Nanobody substitutions against DNA polymerase III subunit chi

The target is DNA polymerase III subunit chi from Piscirickettsiaceae.

Target sequence: MNTNAMPSDTPDVLFYVLNSSDLASRQHFVCKLVQKIWQQNRHCDICCHHPAELTALDEAIWLFKPEAFIPHAIAQNPPAPIQLWFDQVDRPCHDILVNLHPDFQTYFQSYQRTIEVLDQSPELIQRGRDRWRRYQSLGFDPVLHKIP

Starting nanobody, numbered sequentially along the chain: EVQLVESGGGLVQPGGSLRLSCAASGFPFDEFTMSWVRQAPGKGLEWIGRIDAFGFTDYNPSLKSLVTISRDNSKNTLYLQMNSLRAEDTATYYCARRRPVDLLTPPGTGGLAYWGQGTTVTVSS

Folding the sequences together gives this model.
Amino acid sequence: MNTNAMPSDTPDVLFYVLNSSDLASRQHFVCKLVQKIWQQNRHCDICCHHPAELTALDEAIWLFKPEAFIPHAIAQNPPAPIQLWFDQVDRPCHDILVNLHPDFQTYFQSYQRTIEVLDQSPELIQRGRDRWRRYQSLGFDPVLHKIP
Amino acid sequence: EVQLVESGGGLVQPGGSLRLSCAASGFPFDEFTMSWVRQAPGKGLEWIGRIDAFGFTDYNPSLKSLVTISRDNSKNTLYLQMNSLRAEDTATYYCARRRPVDLLTPPGTGGLAYWGQGTTVTVSS
């Protein structure tokens, strides 16, 4: 098969689109993702813009399943397996990026996997459409997962 | 049981037009990027183009002026409109779906995974 003109799927890009529209539900889903990433012995950077959102997510991960401790930290050196970042990732883990920031992260290409988590709020619907096209314009073929 | 069934092929005169259909079942069609590929007799597969879940298309640059891909998610159907057909467009045409990828899938295992049996287009006087 001649696939030379096809979009790249390495590294890959996953979109999770939630049926909810509130921040707490979105952050709870991020906790589920982070748990699975940790259980697979993978590492993850989570990029946020708003300090209150970052703090809330840090606490949500801490409280998610206390008996199943998820090692995480905010911008720690040496890094925790799950790292939270404000505005930009200074020391990328190069494994998985979870982008919760309103800006497109052009450094995503240094990761094996980039994850966008979106919901039904108006701003995230529009952000999702813009990012989907942006990844495609860079030669990627993002994968859509609708979460009920 | 993913199924892709192409139809609409046949004999067409040079300069003519033809619309091919691909009926999809066994997966959430509206979530998948879909592609058309073709294979001329004695030749390898040639990628024609794709259409994503939101209707945006990308085409093989050498075919861009000849084809239009569309989809109808309410009917789980993918379409390929071909215009100004030439003898060199004689081929078996296939629709294809990408390999599913989720959080548990190792990176780099994407690509096209499922093809139908194809529909043959012959361009001849």

Nothing here is measured in a lab: every structure and every effect is a computed prediction.

What does R50L/L112F do to the starting nanobody? In CDR2, R50 forms a salt bridge with target D141 and lies against target P7 and Q136, while L112 in CDR3 touches target M6. The modelled interaction gets weaker, and the starting design is kept. The mutant cannot be placed reliably on the target. Losing the charge pair is a plausible cause, but either substitution could be responsible.

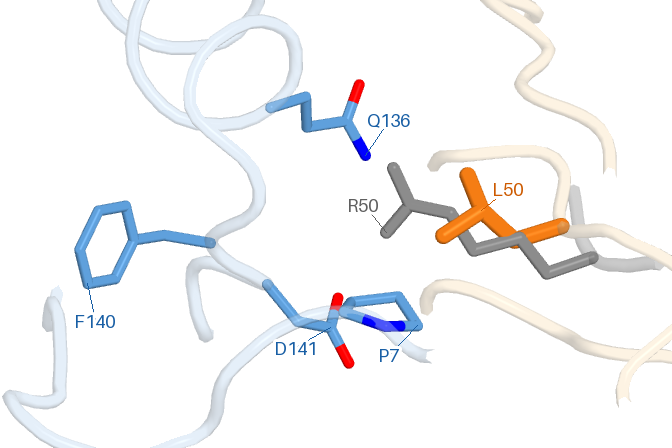
R50L near target P7, Q136 and D141, with the old side chain in gray, the new one in orange and target residues in blue. Each close-up shows one of several predicted models, with close polar atoms joined by dashes; the text follows the consensus of the predictions, so the two can differ.

How does T33I fare? T33 in CDR1 hydrogen-bonds to target D141. This mutant is expected to be a weaker binder. Its contacts are uncertain, but isoleucine has no hydroxyl, and its larger, greasy side chain may sit poorly beside a carboxylate.

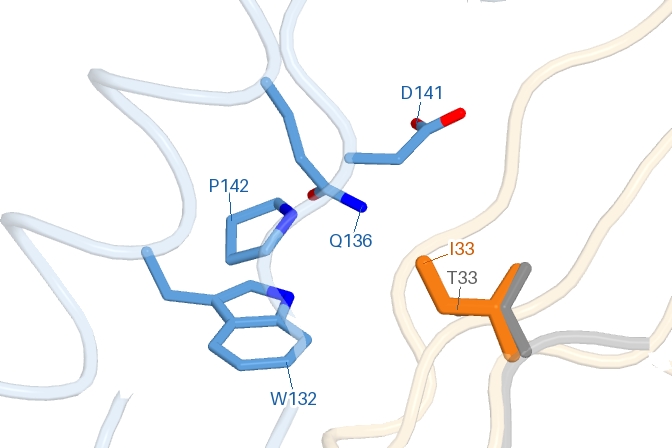
T33I beside target W132, Q136, D141 and P142.

What happens with V101P/P107G in CDR3? V101 touches target L14 and hydrogen-bonds through its backbone to target H145, and P107 rests on target R42 and Q112. The modelled interaction weakens, leaving no dependable picture of the complex. Proline restricts the backbone and glycine loosens it, so either could disturb the loop's shape.

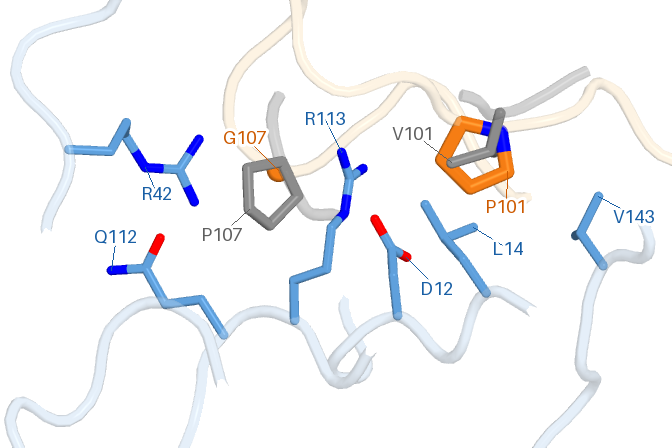
V101P/P107G among target L14, R42, Q112 and R113.

What comes of R50Y/R98I? Both arginines form salt bridges with target D141, and R98 in CDR3 also hydrogen-bonds to that residue's backbone and touches target V143. A weaker binder is expected. The new arrangement is unclear, though removing both positive partners of target D141 is a likely cost.

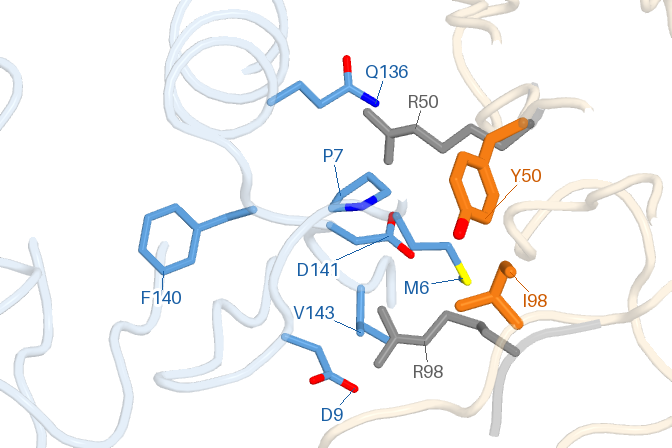
R50Y/R98I laid onto the earlier design's pose, near target P7, Q136, D141 and V143.

What is the effect of L112I? The leucine lies against target M6. The modelled interaction stays about the same, so the starting nanobody remains the best design so far. I112 makes no lasting contact with the target, which suggests that the leucine's contact contributes little.

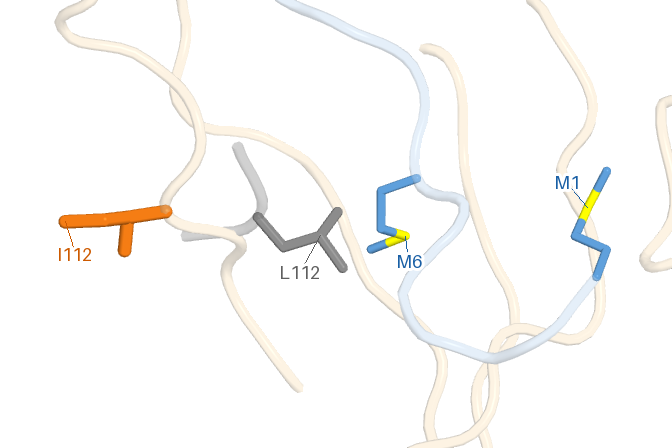
L112I near target M1 and M6.

How does F54Y/D102N compare? F54 in CDR2 rests on target W132, while D102 in CDR3 only grazes target L14, Y16, R113 and H145. The modelled interaction gets much stronger, and this becomes the best design so far. Y54 touches target G128, R129 and W132, and its backbone hydrogen-bonds to that arginine. The backbone of N102 bonds to target R113. Elsewhere, binder A53 meets target W132, binder F56 meets target R129, and binder E31 bonds to the backbone of target K146. A closer fit along the target helix may explain the gain, but neither substitution is tested alone.

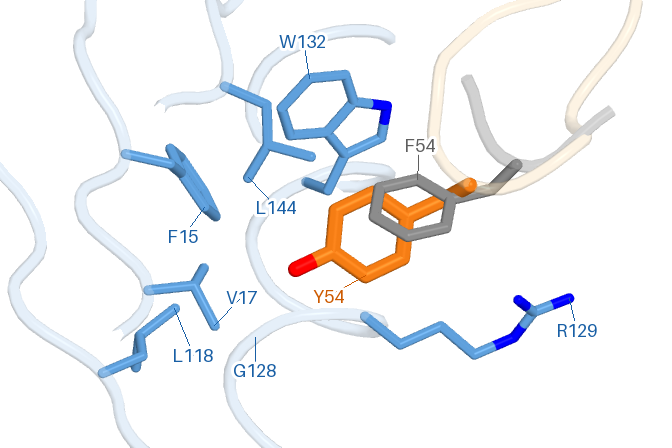
F54Y beside target G128, R129, W132 and L144.

What does A53P do on this background? A53 in CDR2 sits against target W132 and L144. The mutant is expected to be a much weaker binder and is set aside. With no trustworthy placement, contacts cannot explain the drop. Proline may be a poor fit for the loop with its present neighbours.

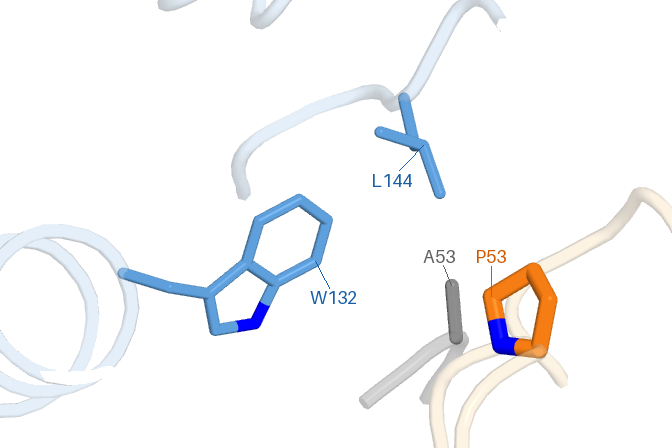
A53P near target W132 and L144.

And D30W? D30 in CDR1 forms a salt bridge with target K146. Here the modelled interaction gets much weaker. W30 still touches the lysine, but binder E31 stops packing against it, and binder Y54 loses its contact with target G128 and its backbone bond to target R129. These wider losses suggest that the bulky ring shifts the binder, beyond simply removing a charge.

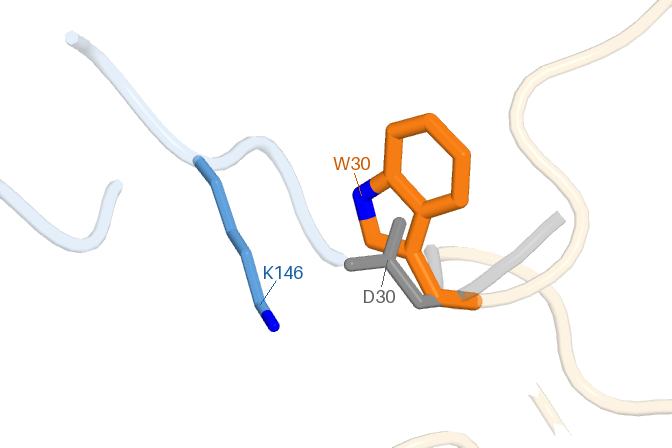
D30W beside target K146.

What follows from E31D/D52S? E31 in CDR1 touches target H145 and K146 and bonds to the lysine's backbone. D52 in CDR2 lies against target W132 and hydrogen-bonds to it and to target Q136. The mutant is expected to be a stronger binder and takes over as the best design so far. D31 touches target L144 and forms the salt bridge with target K146 in place of binder D30, while S52 still touches target W132. Binder R50 gains packing against target Q136 and bonds to the backbones of target Q136 and F140, although binder A53 loses its packing. The shorter side chains may let the loops settle differently, with each one's share unknown.

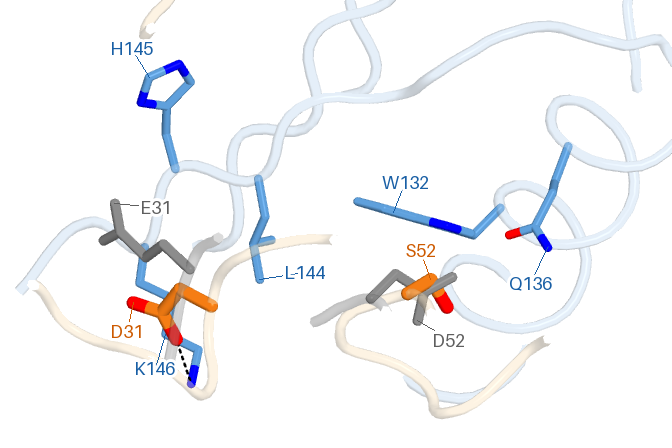
E31D/D52S among target W132, Q136, L144, H145 and K146.

How does D31E/T105G turn out? D31 pairs with target K146 and touches target L144, and T105 in CDR3 bonds through its backbone to target R113. The modelled interaction gets weaker, so D31 and T105 stay. E31 bonds to the lysine's backbone, leaving the salt bridge to binder D30, and G105 keeps the bond to target R113. Binder T33 gains a bond to target D141, but binder R50 and L103 lose bonds to target Q136 and Y16, respectively, and binder P107 leaves target R42. The longer acid, a looser CDR3 or both could be the cause.

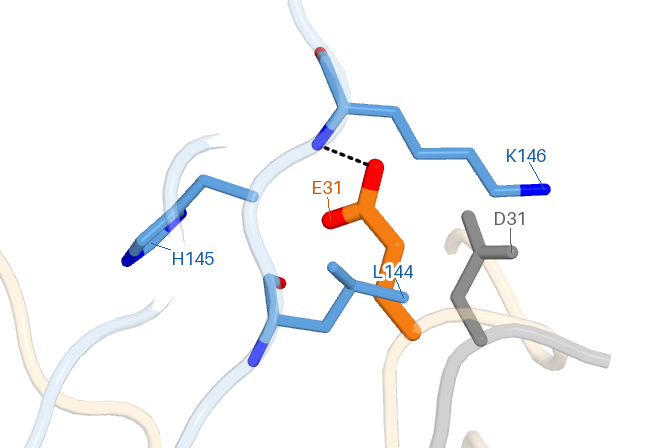
D31E near target L144, H145 and K146.

What about V101E/G111W in CDR3? V101 lies against target L14 with its backbone bonded to target H145, and G111 just brushes target D9. A much weaker binder is expected, and its position on the target is uncertain. A charge beside the target's leucine may be unfavorable, or there may be no room for tryptophan.

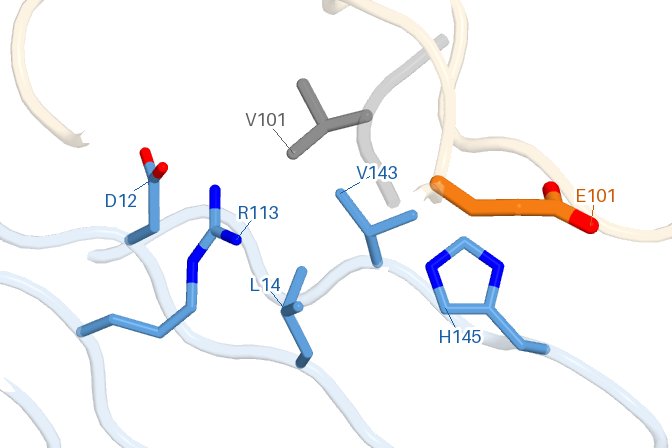
V101E among target D12, L14, R113, V143 and H145.

Where does R50N/N102F lead? R50 pairs with target D141, touches target P7 and bonds to the backbones of target Q136 and F140. N102 only skims target L14, Y16, R113 and H145. The modelled interaction becomes much weaker, with no reliable arrangement to inspect. Asparagine probably lacks the reach and charge to replace arginine, though the added phenylalanine could also interfere.

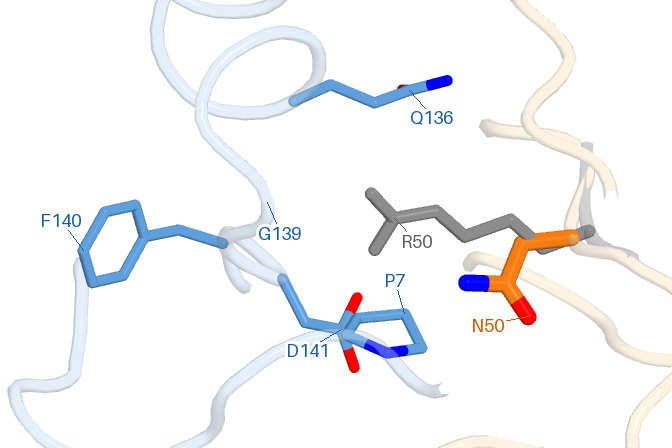
R50N laid onto the earlier design's pose, near target P7, Q136, F140 and D141.

What does F56S change? F56 in CDR2 lies across target R129, W132 and R133, and its backbone bonds to target Q136. This mutant is expected to be a much weaker binder. S56 scarcely reaches target R133 and Q136, and binder D31 loses touch with target L144. The ring likely provides a broad nonpolar surface against the helix that serine cannot supply.

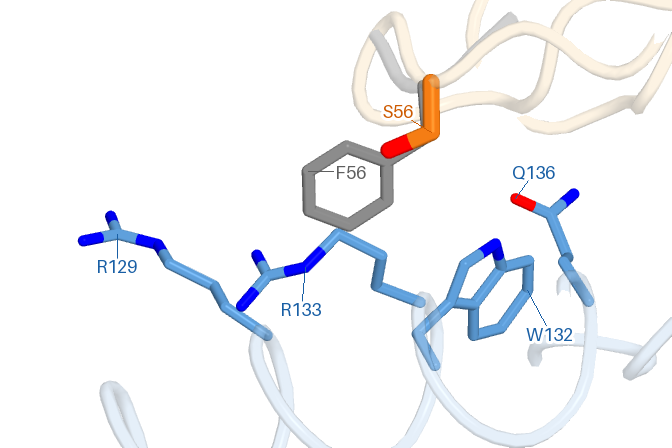
F56S beside target R129, W132, R133 and Q136.

How does the design respond to D58N? D58 in CDR2 rests against target Q136. The modelled interaction gets much weaker, and the mutant has no dependable placement. The two side chains are similar in size, so charge or hydrogen bonding may matter, but that contact alone does not explain so large a loss.

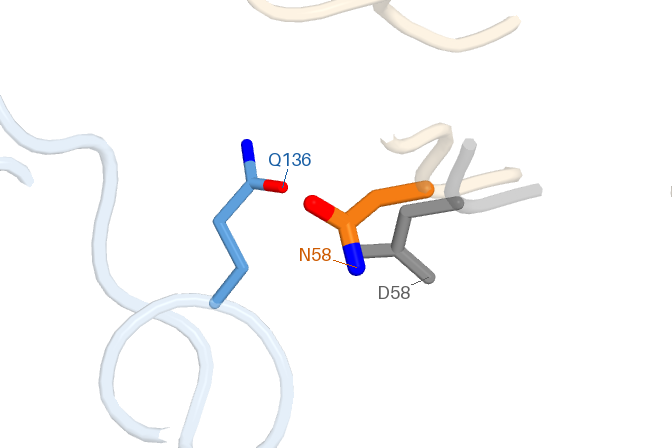
D58N beside target Q136.

What does A53P do with D31 and S52 in place? A53 now only grazes target L144. The modelled interaction gets stronger, making this the best design so far. P53 rests against both target W132 and L144, restoring the packing that alanine has lost. The same substitution is strongly unfavorable without E31D/D52S, so its effect depends on that pair. Perhaps the neighbouring serine lets the loop accommodate the ring.

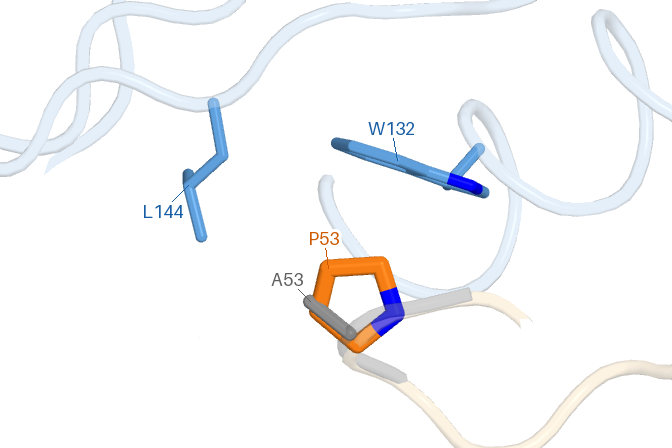
A53P near target W132 and L144.

What results from P53L/Y54W? P53 touches target W132 and L144, and Y54 touches target R129 and W132. The mutant is expected to be a weaker binder and is not kept. W54 keeps the tyrosine's partners, but L53 touches only target W132, and binder F56 loses contact with that residue. The larger side chains may crowd this patch, or the loop may miss proline's rigidity.

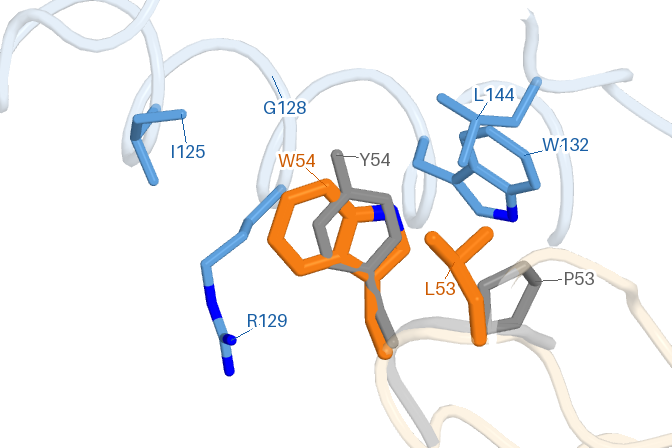
P53L/Y54W among target G128, R129, W132 and L144.

How does D30N fare? In this design, D30 makes only glancing contact with target K146. The modelled interaction is essentially unchanged, and D30 is retained. N30 has no steady partner on the target. With binder D31 supplying the salt bridge, the charge at position 30 appears dispensable.

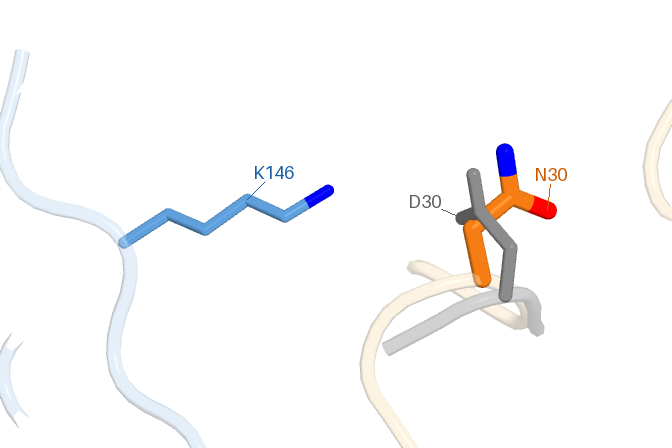
D30N near target K146.

Which design ranks highest overall? It carries E31D/D52S/A53P/F54Y/D102N. It is expected to be a much stronger binder than the starting nanobody, and its interface is predicted with confidence.

Final sequence: EVQLVESGGGLVQPGGSLRLSCAASGFPFDDFTMSWVRQAPGKGLEWIGRISPYGFTDYNPSLKSLVTISRDNSKNTLYLQMNSLRAEDTATYYCARRRPVNLLTPPGTGGLAYWGQGTTVTVSS

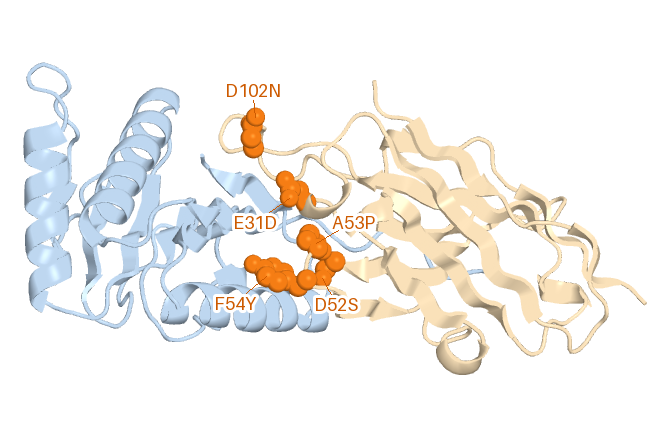
The whole final complex, with the target in pale blue, the binder in pale orange and the side chains that differ from the start as orange spheres.

What does this target want from a binder? The predictions favor a snug CDR2 against target R129, W132 and R133 in the helix and nearby target L144. That means a small serine at binder position 52, proline at 53 when D31 and S52 are present, tyrosine at 54 and a phenylalanine ring at 56. They also favor matched charges, with binder R50 and R98 around target D141 and a short acid at binder position 31 facing target K146. Aspartate is preferred over asparagine at binder position 58.

In CDR3, the favored design has asparagine at 102 and backbone bonds from V101, L103 and T105 to the target strands carrying H145, Y16 and R113. Binder L103 adds nonpolar packing against target L33, K36 and I37.

On the binder, the predictions argue against tryptophan at 30, isoleucine at 33 and serine at 56. Less certainly, because the substitutions come in pairs, they also argue against replacing the two arginines, enlarging 53 and 54 together, or putting new proline, glycine, charged or aromatic residues at the CDR3 positions tried. They tolerate conservative substitutions at 30 and 112.